Q: The target is the bacterial small ribosomal subunit protein bS20, with this sequence: MPNNKQAKKRVRQNEKRAAENKVTRTSMRTAMKKVLKAETAEEAEKALPMAMKRIDKAAKKNIIHDNTAARYKSRMSRTAAAK

The starting design is a 73-residue minibinder: DEEAYEDAQIDLILDVMEYIDRRENGEDEDEDEDIEDDPDYREAADITASFWDNGGRITPAIAARIIAWAARR

Where do the two meet?

A: The site is a mostly helical, positively charged surface that includes target R25, R29, K33, K37, R71 and R75, along with M32, L36, T68 and Y72. The binder faces it mainly with helix 1, joined by F51 and W52 of helix 2. All structures and binding effects here are computed predictions, with no experiments behind them.

Q: With the start as the running best, what does D11P do in binder helix 1?

A: Predicted affinity falls sharply. D11 forms salt bridges with target R29 and K33 and a backbone hydrogen bond with R29, whereas the mutant cannot be placed reliably. Proline removes the charge and probably distorts the helix.

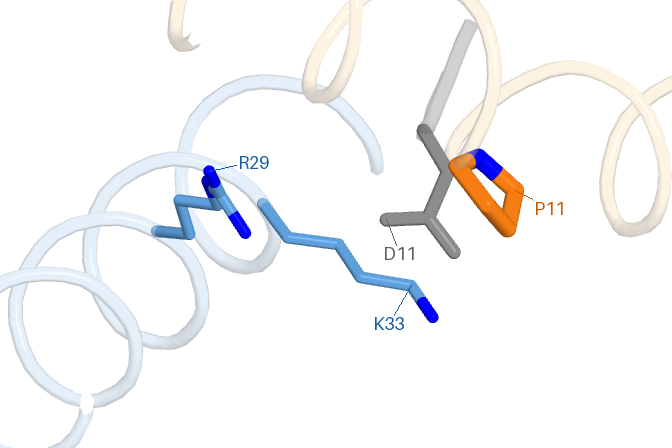
Binder change D11P is shown with the old side chain in gray, the new one in orange, and target R29 and K33 in blue. Only one of the repeated predictions is pictured each time, with dashes for its possible hydrogen bonds; the text goes by what most predictions agree on, which may be fewer bonds.

Q: What about L14V with E24Q?

A: The pair is predicted to be tolerated, ranking about the same, and is not kept. In helix 1, the smaller valine still meets target R29 but no longer M32, and glutamine gives up the salt bridge to target R71. Elsewhere, binder D7 stops packing against target K33, while binder G56 gains a backbone hydrogen bond to target K83, which may offset the losses.

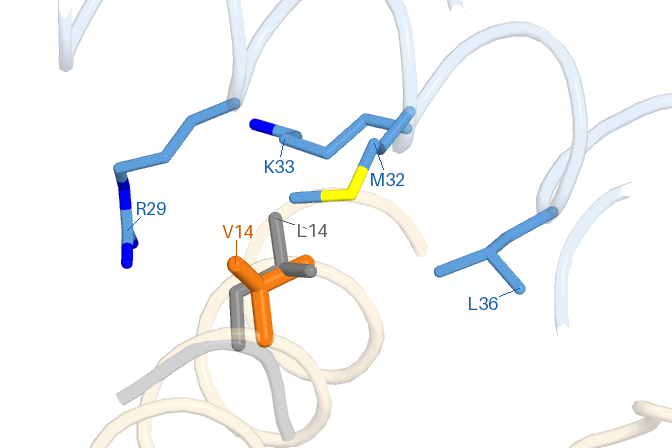
Binder change L14V is shown with target R29, M32, K33 and L36.

Q: And D53A, in helix 2?

A: Predicted affinity is essentially unchanged, so the running best stays. Neither side chain makes lasting contact with the target.

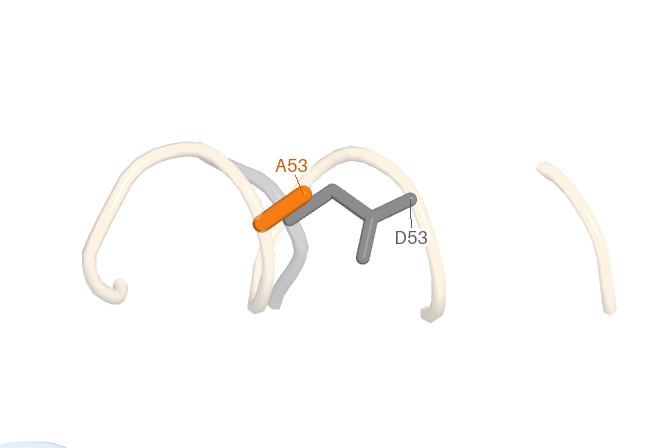
Binder change D53A is shown, with no target residue near enough to draw.

Q: How do L14F and D21F fare together?

A: This mutant ranks far worse and has no dependable binding position. Binder L14 normally lies against target R29 and M32, and binder D21 hydrogen-bonds to target T68. The rings may crowd the interface, but their effects cannot be separated.

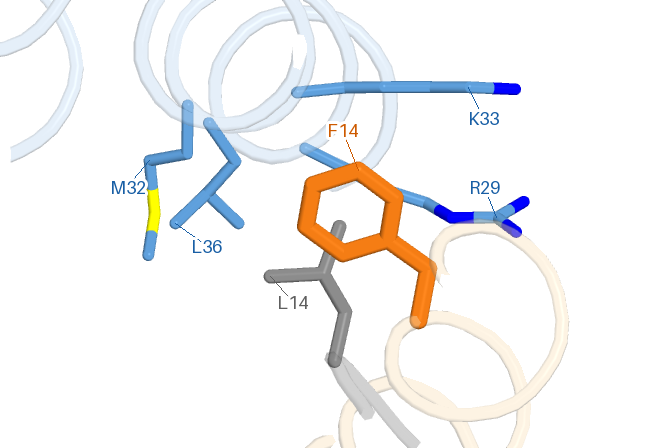
Binder change L14F appears beside target R29, M32, K33 and L36.

Q: What happens with D11Y?

A: It is predicted to bind more weakly. Tyrosine still rests against target K33 but loses both salt bridges and the hydrogen bond, and binder D7 no longer packs against K33. A negative charge seems better suited to lying between two basic residues.

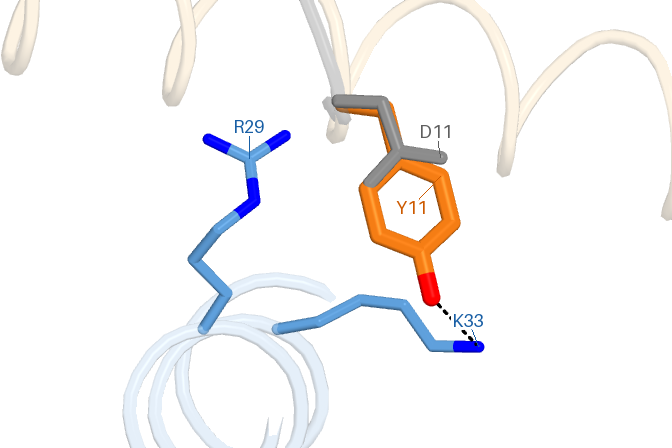
Binder change D11Y is shown with target R29 and K33.

Q: What about E6L with D21Y?

A: Predicted affinity rises, and this mutant becomes the running best. Binder E6 has no stable contact, whereas leucine reaches target K37. Farther along helix 1, tyrosine trades the hydrogen bond to target T68 for packing across T68, R71 and Y72, while binder E18 loses its packing against target R29. The added surface contact plausibly helps, though neither change can be credited alone.

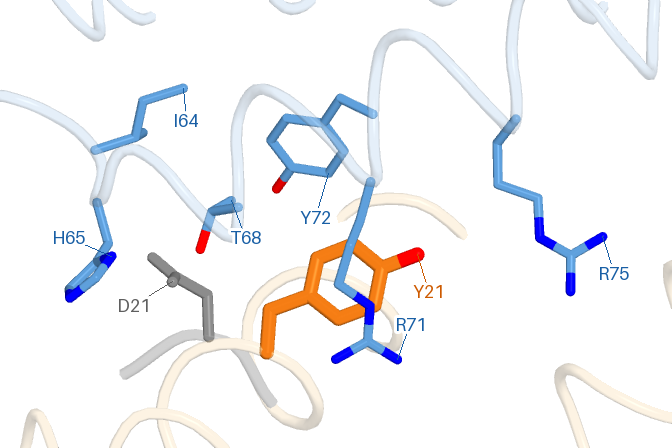
Binder change D21Y is shown among target residues including H65, T68, R71 and Y72.

Q: From that design, what do L14Q and W52Q do?

A: They are predicted to be very damaging, leaving no reliable complex. In the running best, binder L14 touches target R29, K33 and L36, and binder W52 touches target L36 and R75. Two polar replacements probably strip the hydrophobic cover from L36.

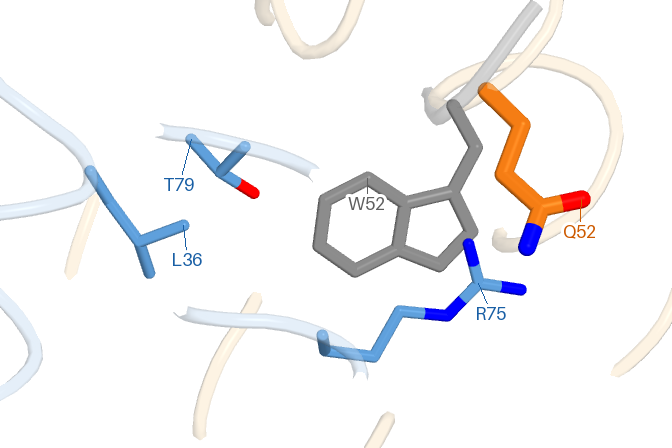
Binder change W52Q is laid onto the earlier pose beside target L36, R75 and T79.

Q: And D11Y, now on this running best?

A: Here it ranks far worse. The aspartate's salt bridges to target R29 and K33 are again the likely loss, but the mutant's placement is too uncertain to show why the penalty is larger this time.

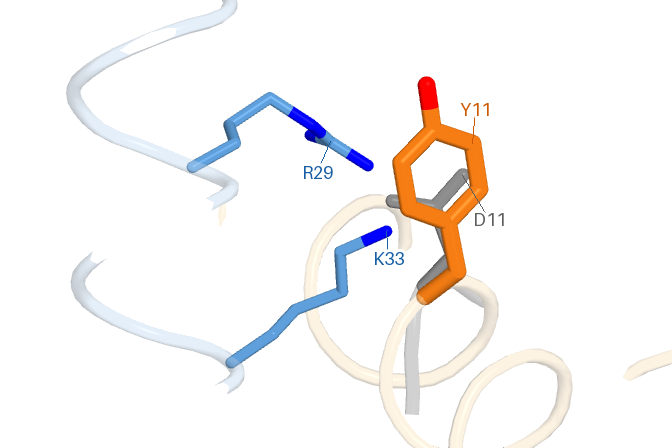
Binder change D11Y is overlaid on the earlier pose with target R29 and K33.

Q: How does D15A with E18H fare?

A: Predicted affinity falls steeply, and no clear bound arrangement emerges. On helix 1, D15 pairs with target R29, and E18 with target R25 and R29. Removing both acids presumably leaves these arginines short of countercharge.

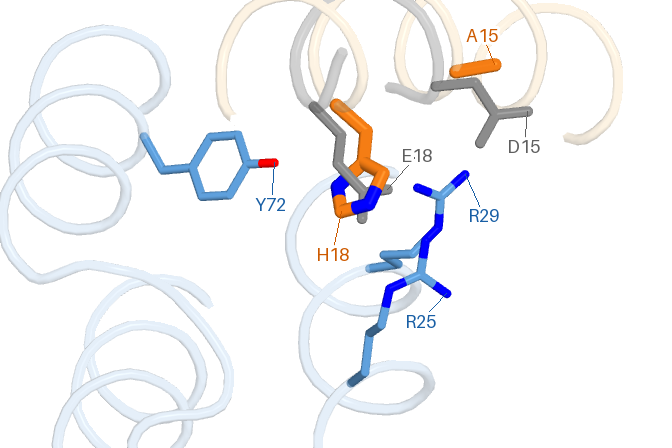
Binder changes E18H and D15A are laid onto the earlier pose near target R25, R29 and Y72.

Q: What about E3L with E18Q?

A: The mutant is predicted to bind far more weakly, with no trustworthy placement. Binder E3 only grazes target K37, while binder E18 bridges target R25 and R29. Glutamine keeps the shape without the charge, making E18Q the likelier cause, although it is not isolated.

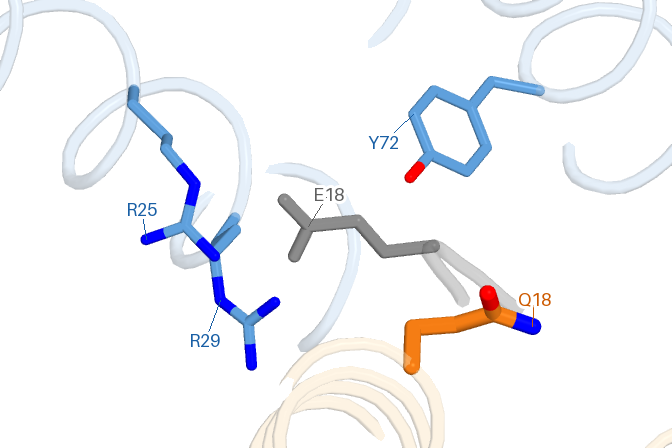
Binder change E18Q is overlaid on the earlier pose with target R25, R29 and Y72.

Q: And I10S with L14F?

A: This pair ranks far worse, and its contacts cannot be assigned reliably. Binder I10 normally lies across target K33, L36 and K37, one helical turn from binder L14. Serine may leave a gap, phenylalanine may be too bulky, or both.

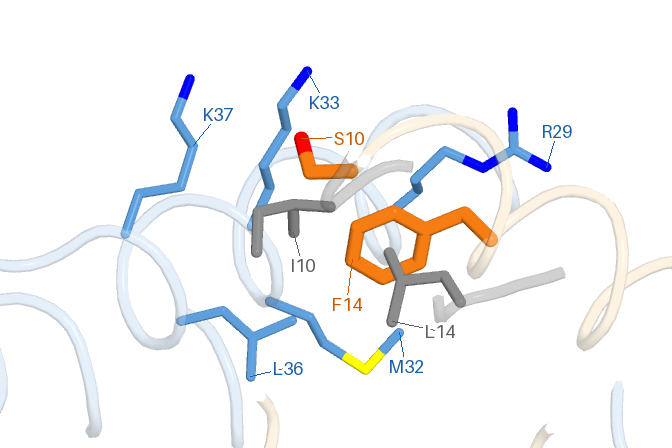
Binder changes L14F and I10S are shown with target R29, M32, K33, L36 and K37.

Q: What does I10L do?

A: It is predicted to bind more tightly and is carried forward. Leucine meets the same target residues, K33, L36 and K37, while binder L14 loses contact with L36. The contacts do not explain the gain, though leucine's greater helix preference may contribute.

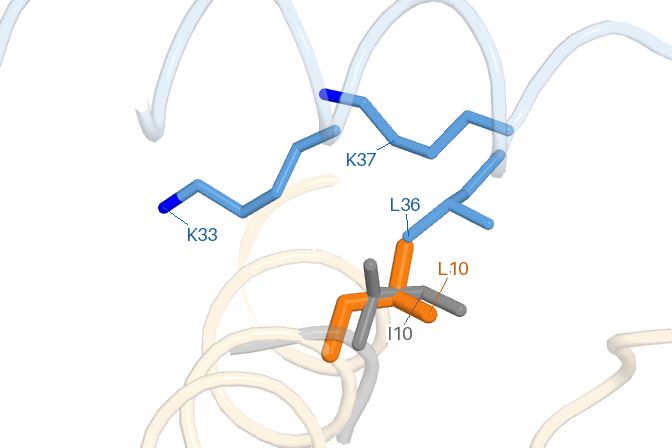
Binder change I10L appears beside target K33, L36 and K37.

Q: How about L6E with L14S?

A: Predicted affinity falls a long way, with no settled binding position. Binder L6, which touches target K37, reverts to glutamate, and binder L14, which lies against target R29 and K33, becomes small and polar. Since the starting design docks with E6, serine is the stronger suspect.

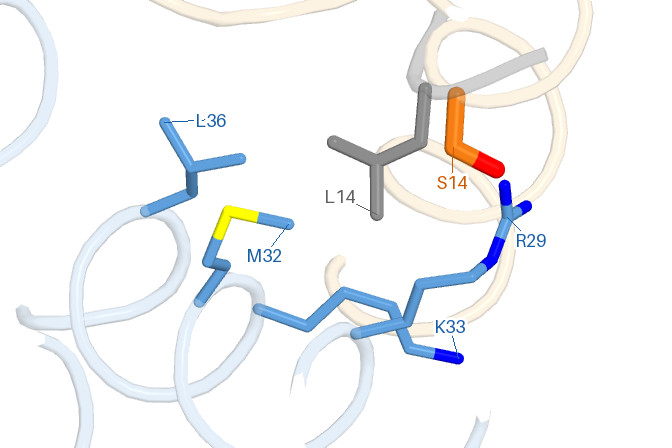
Binder change L14S is laid onto the earlier pose with target R29, M32, K33 and L36.

Q: What happens with M17F, in helix 1?

A: It is predicted to be severely damaging. Methionine nestles against target Y72, whereas the mutant has no credible docking. A rigid ring may not fit where a flexible chain does.

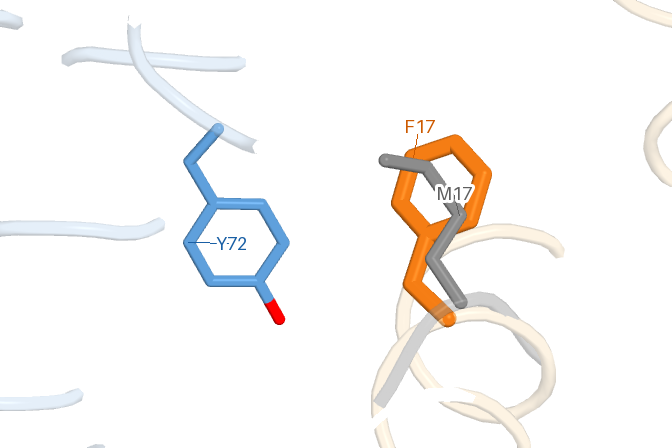
Binder change M17F is overlaid on the earlier pose beside target Y72.

Q: And M17L?

A: It also ranks far worse and cannot be placed with confidence. Hydrophobicity alone therefore seems insufficient beside target Y72, and both results suggest a need for methionine's slender, unbranched shape.

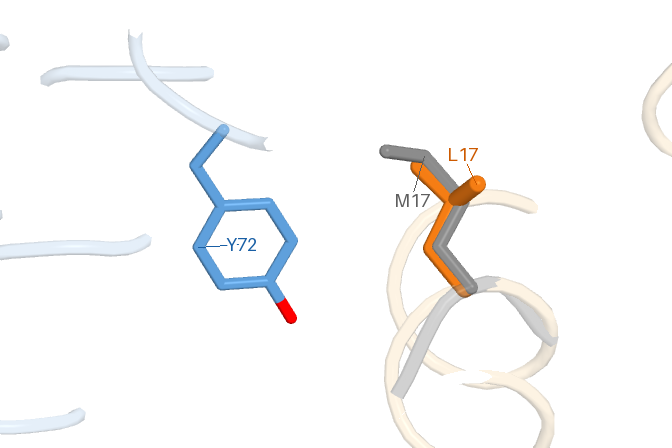
Binder change M17L is laid onto the earlier pose beside target Y72.

Q: What do Y21H and I35L do together?

A: The mutant is predicted to bind much more weakly. Histidine keeps contact with target T68 but loses R71 and Y72, and the binder shifts. Binder position 35, in a loop, has no lasting contact either way, so the smaller ring is the likelier cause.

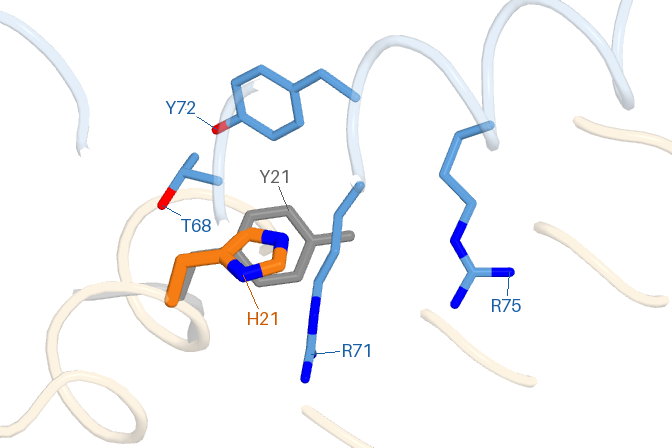
Binder change Y21H is shown with target T68, R71, Y72 and R75.

Q: What about Y21Q with F51Y?

A: Predicted affinity again falls sharply. Glutamine retains only target T68, while either ring at binder position 51 just brushes target L36. This too points to the reach of binder Y21, without isolating it.

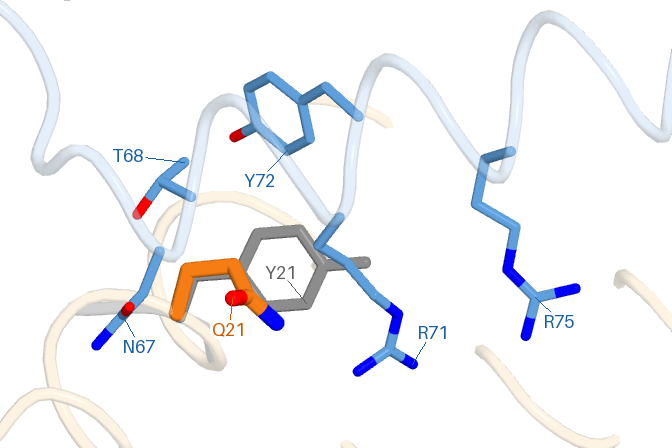
Binder change Y21Q is shown with target N67, T68, R71, Y72 and R75.

Q: How does T59S with R73Q fare?

A: It ranks better and becomes the running best. Neither binder loop position holds a target contact before or after. Elsewhere, binder D7 replaces binder L6 in packing against target K37, binder F51 settles against target L36, and binder R57 approaches the like-charged target K83. Any benefit appears indirect, and its cause is unclear.

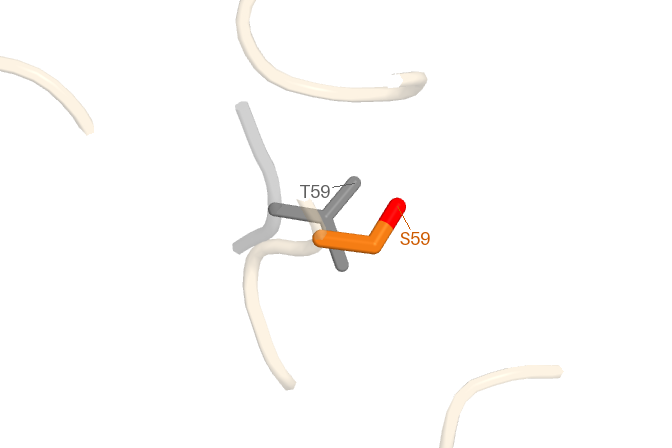
Binder change T59S is shown, with no target residue near enough to draw.

Q: And T48R, in helix 2?

A: It is predicted to be highly damaging, with no reliable complex. Threonine has no stable target contact, so lost contacts cannot explain this. A long, positive side chain might be repelled by the basic target or disturb the binder's fold.

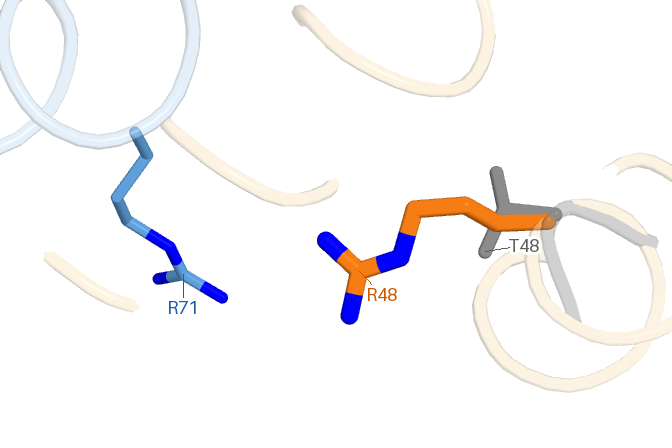
Binder change T48R is overlaid on the earlier pose near target R71.

Q: Which design is best overall?

A: The one carrying E6L, I10L, D21Y, T59S and R73Q, which ranks far better than the start and has a confidently predicted interface. Its sequence is: DEEAYLDAQLDLILDVMEYIYRRENGEDEDEDEDIEDDPDYREAADITASFWDNGGRISPAIAARIIAWAARQ

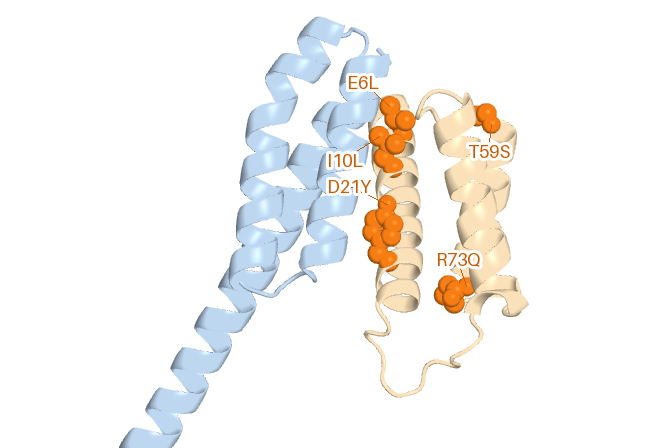
The whole final complex shows the target in pale blue and the binder in pale orange, with side chains that differ from the start as orange spheres.

Q: What does this target want from a binder?

A: The predictions favor a helix that combines acids with closely fitted nonpolar side chains. Binder D11, D15 and E18, together with the unvaried D7, supply negative charge to target R25, R29, K33 and K37. Leucines at binder positions 10 and 14 cover the target from R29 to K37, binder M17 meets target Y72, and binder Y21 spans target T68, R71 and Y72. From helix 2, the aromatic F51 and W52 cover target L36. Single changes support the choices at binder positions 10, 11 and 17, while the rest rely on paired changes or contacts.

On the binder, the predictions disfavor replacing D11 or M17 and putting arginine at 48. With less certainty, they also argue against neutralizing D15 and E18, placing polar residues at 10, 14 or 52, using phenylalanine at 14, and shrinking Y21.